Biochemist: The target is a homolog of the tellurite resistance protein TehB from Gammaproteobacteria, with this sequence: MSVTHASTVTPAALITEFAWPNSCFDGLKVLDLACGSGRNGLWFLAQGAEVTFIDRDLSAMSHMEHINAHKYQWDLEAEAAPSLPIEQYDIVLVFNYLHRPLWPQIISAVKATGVIVYETFTAQQAQIGRPRNPDFLLTENELKSVFANWQSLHYFEGQLCDPQSTSISYKAQLIARKPKT

The starting design is a 67-residue minibinder: MRSKDRFRFTKATFDAFFREVPGPTAEQYVDFIDFMQLRHRQGKPPVIEGLGEEFERFRAEKARRAQ

How does it sit on the target?

Structural biologist: All the structures and outcomes here are computed predictions, not experimental measurements. The binder's second helix lays A26, E27, Y29, V30 and I33 across target L42, A46, M61, H63, M64 and H66. From its first helix, F14 meets target W43 and A46, and F18 meets target T10 and P11. In the binder's loops, R6 forms a salt bridge with target D26, F9 rests on target A46, and P24 leans on target V9. This design is our first reference, the one a mutant has to beat.

Biochemist: What does the binder mutation F9->T do?

Structural biologist: It is predicted to destabilize the complex severely. Besides covering target A46, F9 makes a backbone hydrogen bond to target Q47, whereas the mutant cannot be placed reliably on the target. Threonine could still offer that backbone bond, so the missing ring is the likelier cause. F9 stays.

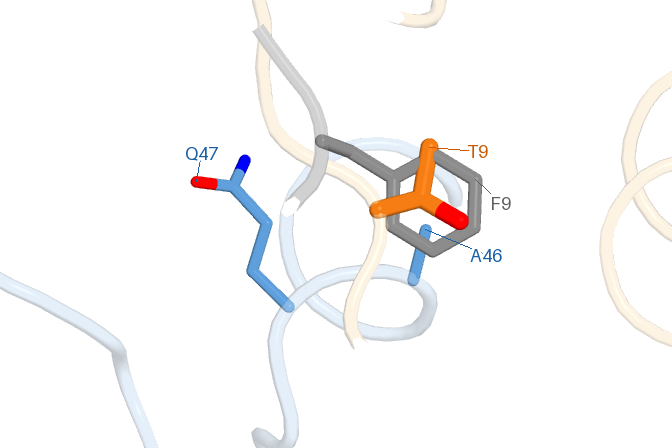
F9->T beside target A46 and Q47, with the old side chain in gray, the new one in orange and target residues in blue. Here and below, any dashes link polar atoms that lie close in one sampled model; a bond that most other predictions lack is treated as absent in the text.

Biochemist: And P24->D, in the loop between the first two helices?

Structural biologist: That is computed to be about neutral. Proline's nonpolar contact with target V9 gives way to a hydrogen bond from aspartate to target T8. The two interactions may be of similar worth, and the reference keeps proline.

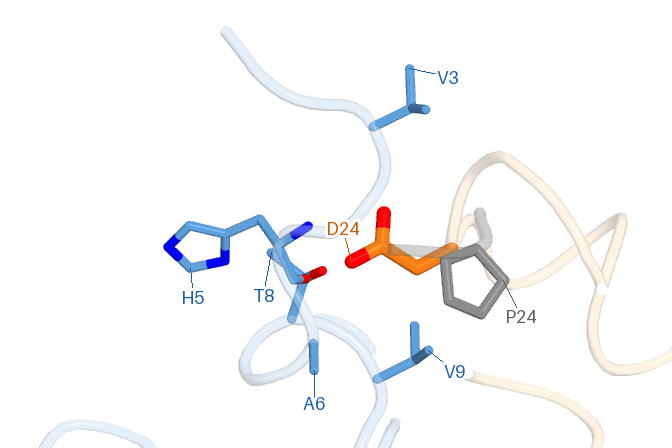
P24->D with target V3, H5, A6, T8 and V9.

Biochemist: How does D34->T fare, in the second helix?

Structural biologist: It is computed to be highly unfavorable, so D34 remains. The aspartate only grazes target H66, yet with threonine the binder has no dependable placement. So slight a contact doesn't explain so large a loss.

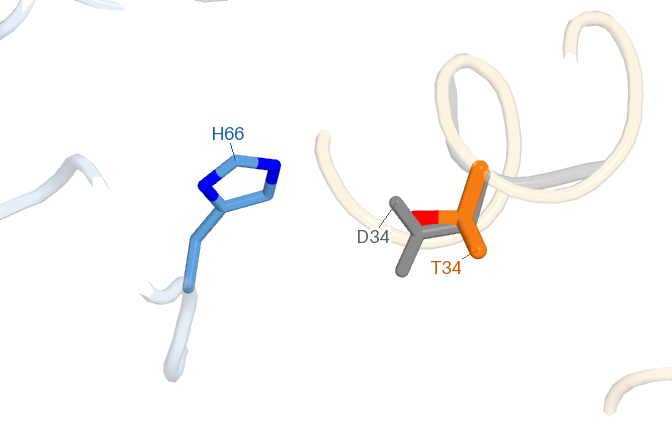
D34->T near target H66, with the mutant laid onto the earlier design's pose.

Biochemist: What about R2->K, near the N-terminus?

Structural biologist: Predicted stability is essentially unchanged, and the reference stands. Neither side chain keeps a lasting hold on the target from this loop, and the positive charge is preserved.

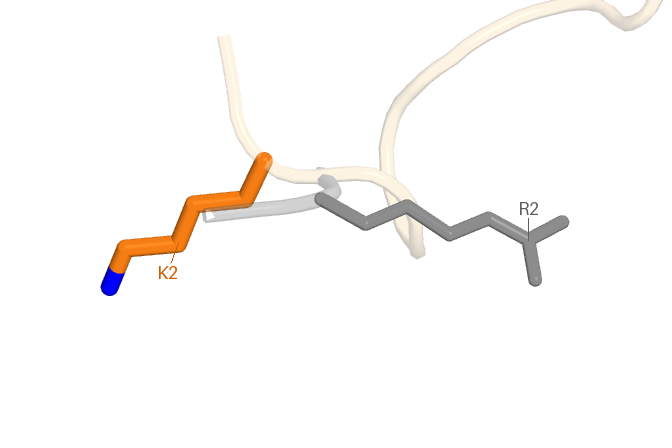
R2->K, with the old binder laid onto the new pose and no target residue close enough to draw.

Biochemist: What happens with A26->P, early in the second helix?

Structural biologist: This mutation is predicted to stabilize the complex, and the mutant becomes the reference. Alanine touches target M61 and M64; proline keeps both and adds target A60. Its ring offers more nonpolar surface, and proline is usually well tolerated in the first turn of a helix, so it may fill the site while steadying the backbone.

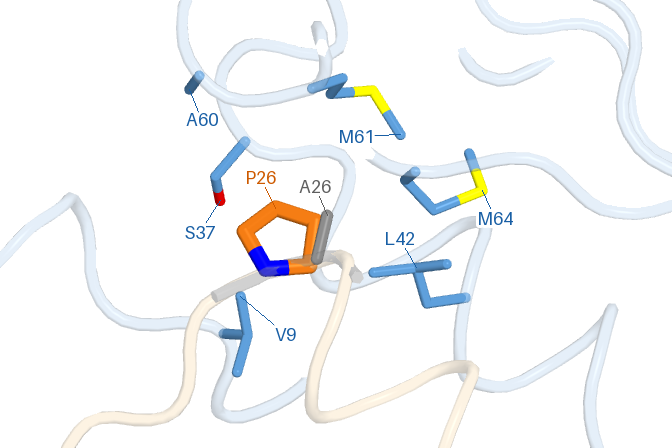
A26->P among target V9, S37, L42, A60, M61 and M64.

Biochemist: And P26->D at that same position?

Structural biologist: A large destabilization is predicted. Where proline nestles against target A60, M61 and M64, aspartate leaves the binder without a convincing bound arrangement. Aspartate also suits the start of a helix, so the trouble is probably its charge in a greasy site that accepts alanine and proline. P26 is retained.

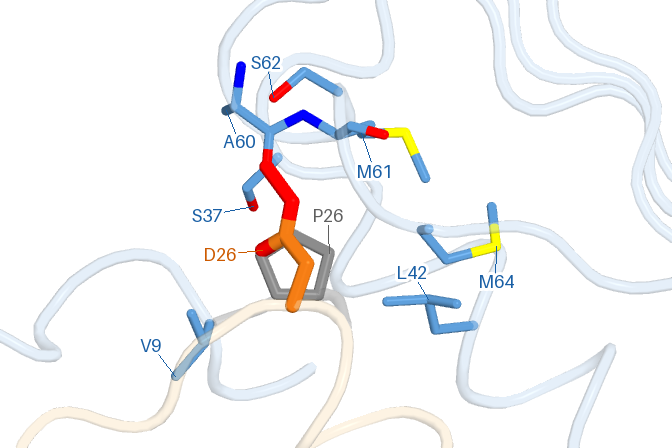
P26->D with surrounding target residues, including L42, A60, M61 and M64.

Biochemist: Back in the N-terminal loop, what comes of F9->V?

Structural biologist: It is computed to be strongly unfavorable and is dropped. The reference has phenylalanine against target A46, while the valine mutant finds no trustworthy docking position. Since valine and threonine both fare badly, being nonpolar seems insufficient. The position may need the ring's reach, or may dislike branching close to the backbone.

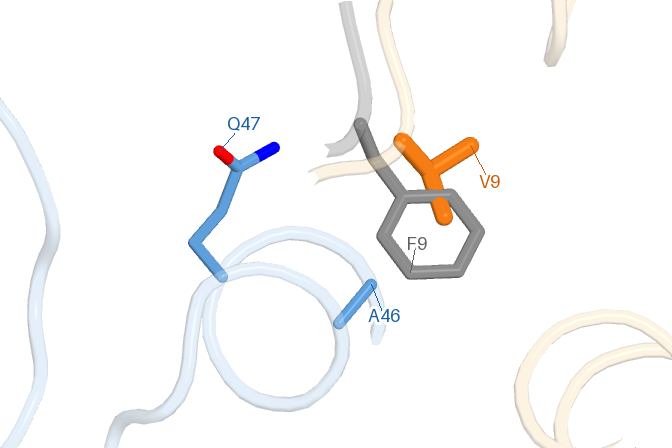
F9->V next to target A46 and Q47.

Biochemist: What does F18->Y do in the first helix?

Structural biologist: It is predicted to stabilize the complex greatly, and Y18 joins P26 in the reference. Phenylalanine lies against target T10 and P11, whereas tyrosine makes a hydrogen bond to the backbone of target V9. The added hydroxyl plausibly pins this target loop more precisely than a bare ring can. Elsewhere, binder P26 gains contact with target L42, and binder F14 loses touch with target W43.

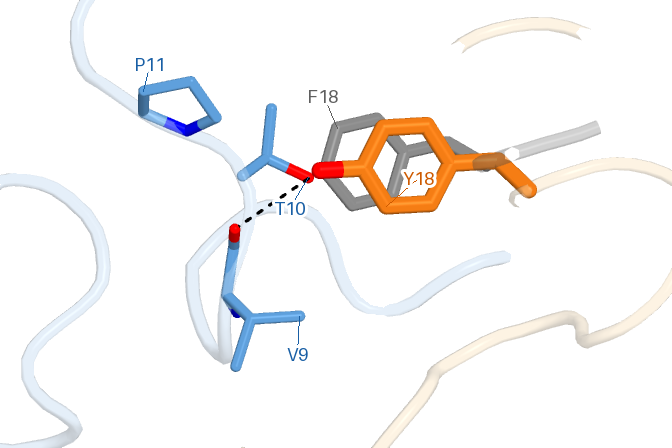
F18->Y alongside target V9, T10 and P11.

Biochemist: And the opposite exchange, Y29->F, in the second helix?

Structural biologist: The computed effect is neutral, so Y29 stays. Both rings contact target V9 and L42. Phenylalanine also reaches target A46, and binder F14 regains target W43, with no net benefit. Here the ring appears to matter more than the hydroxyl.

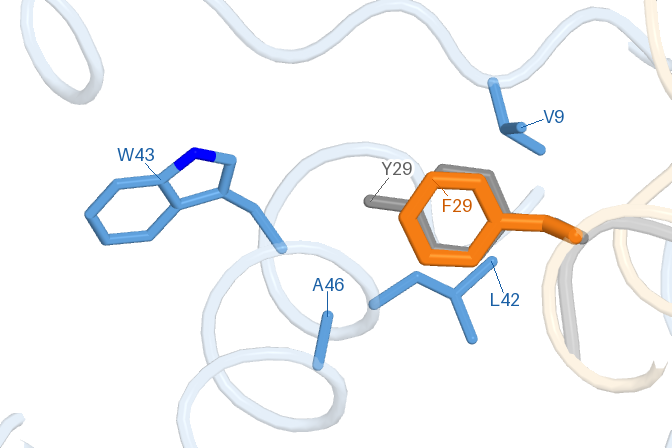
Y29->F with target V9, L42, W43 and A46.

Biochemist: What about its neighbor, V30->Y?

Structural biologist: That is predicted to destabilize the complex sharply. Valine fits against target M64 and H66, but with tyrosine no well-defined complex emerges. The likely reason is that a large ring overcrowds a spot where the helix lies close to the target. The reference keeps valine.

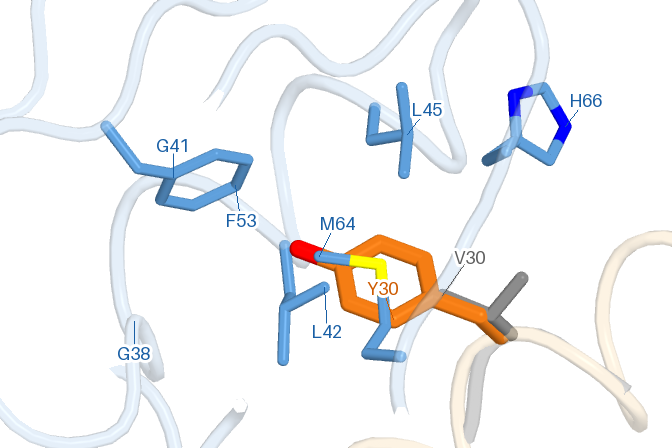
V30->Y laid onto the earlier design's pose, amid target residues including L42, L45, F53, M64 and H66.

Biochemist: How does K4->R turn out?

Structural biologist: It makes no appreciable difference to predicted binding and isn't carried forward. Neither lysine nor arginine engages the target consistently from this loop position. Binder F14 again recovers its contact with target W43, to no evident advantage.

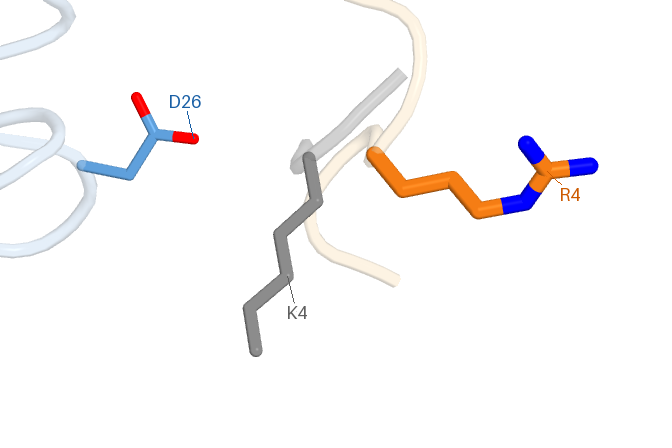
K4->R with target D26.

Biochemist: What is the result of I33->M, in the second helix?

Structural biologist: It is computed to be unfavorable, so isoleucine stays. Methionine keeps isoleucine's contact with target A46 and adds target L45. Binder F14 also meets target W43, and binder Y29 gains a hydrogen bond to the backbone of target L42. These gains don't account for the setback; perhaps ordering a flexible methionine costs more than they return.

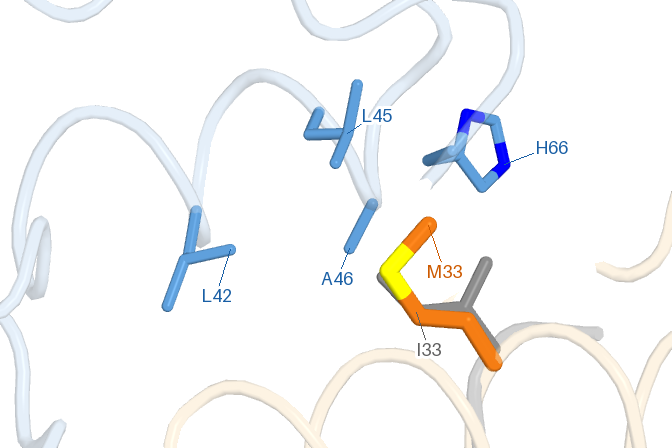
I33->M facing target L42, L45, A46 and H66.

Biochemist: And I48->F, in a loop beyond the second helix?

Structural biologist: The mutation is computed to be favorable, and F48 enters the reference alongside Y18 and P26. Neither residue has a persistent contact with the target. Elsewhere, binder F14 picks up target W43 and binder I33 picks up target L45, but similar contacts appear in mutants that bring no gain. The ring might help organize the binder's own fold, though the contacts leave the cause open.

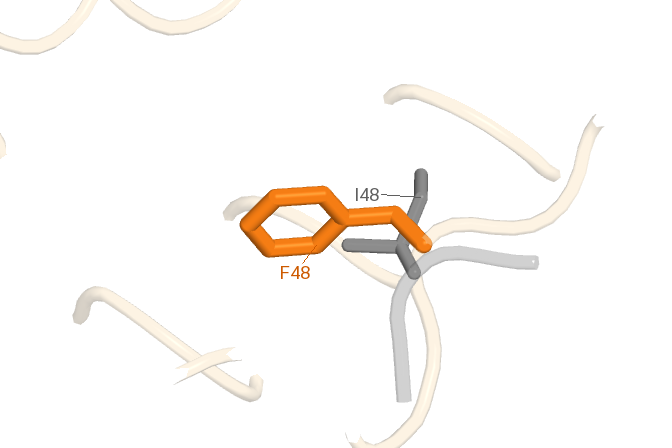
I48->F, with no target residue near enough to be shown.

Biochemist: What does F14->Q do in the first helix?

Structural biologist: The complex is predicted to be much less stable, and F14 is kept. Phenylalanine presses against target W43 and A46, while glutamine only brushes target W43 and Q47. A polar amide is probably a poor substitute for an aromatic ring on that nonpolar surface, and a new contact between binder Y18 and target T10 doesn't compensate.

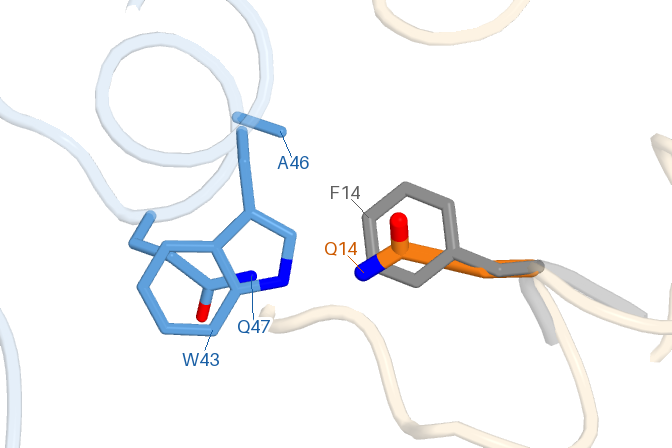
F14->Q beside target W43, A46 and Q47.

Biochemist: And I33->T, back in the second helix?

Structural biologist: It is computed to be very unfavorable, leaving the reference as it is. Isoleucine spans target L45 and A46, but threonine reaches only A46, and binder F14 loses its own contact with that alanine. Taken with the methionine mutant, this suggests that the position needs both nonpolar bulk and a compact shape.

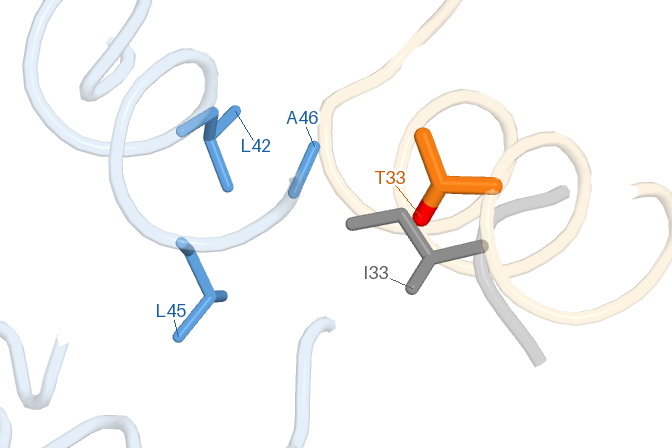
I33->T with target L42, L45 and A46.

Biochemist: Which design comes out best overall?

Structural biologist: The one carrying F18->Y, A26->P and I48->F, which is predicted to form a far more stable complex than the starting design, with a confidently modelled interface. Its sequence is: MRSKDRFRFTKATFDAFYREVPGPTPEQYVDFIDFMQLRHRQGKPPVFEGLGEEFERFRAEKARRAQ

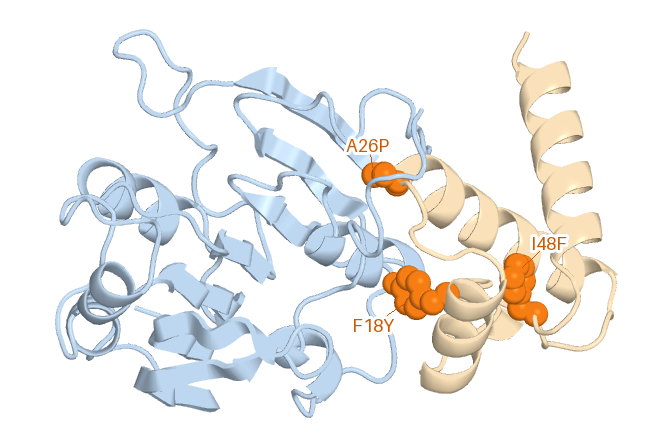
The whole final complex, with the target in pale blue, the binder in pale orange and the side chains that differ from the start as orange spheres.

Biochemist: So what does this target want from a binder?

Structural biologist: The predictions favor closely fitted nonpolar side chains over the target helix bearing L42, W43, L45 and A46. On the binder, that means phenylalanine at 9 and 14, either tyrosine or phenylalanine at 29, and isoleucine at 33. Against the target loop around M61 and M64, they favor compact residues, proline at binder position 26 and valine at 30. Binder Y18 supplies a hydrogen bond to the backbone of target V9, and F48 seems to help indirectly. The salt bridge from binder R6 to target D26 and the contact of binder E27 with target H63 persist, though no mutant tests them.

The substitutions at binder positions 2, 4 and 24 make little computed difference. The predictions argue against small branched residues at 9, glutamine at 14, a negative charge at 26, a bulky ring at 30, and methionine or threonine at 33. They also disfavor replacing binder D34 with threonine, so a residue with little target contact is not necessarily free to change.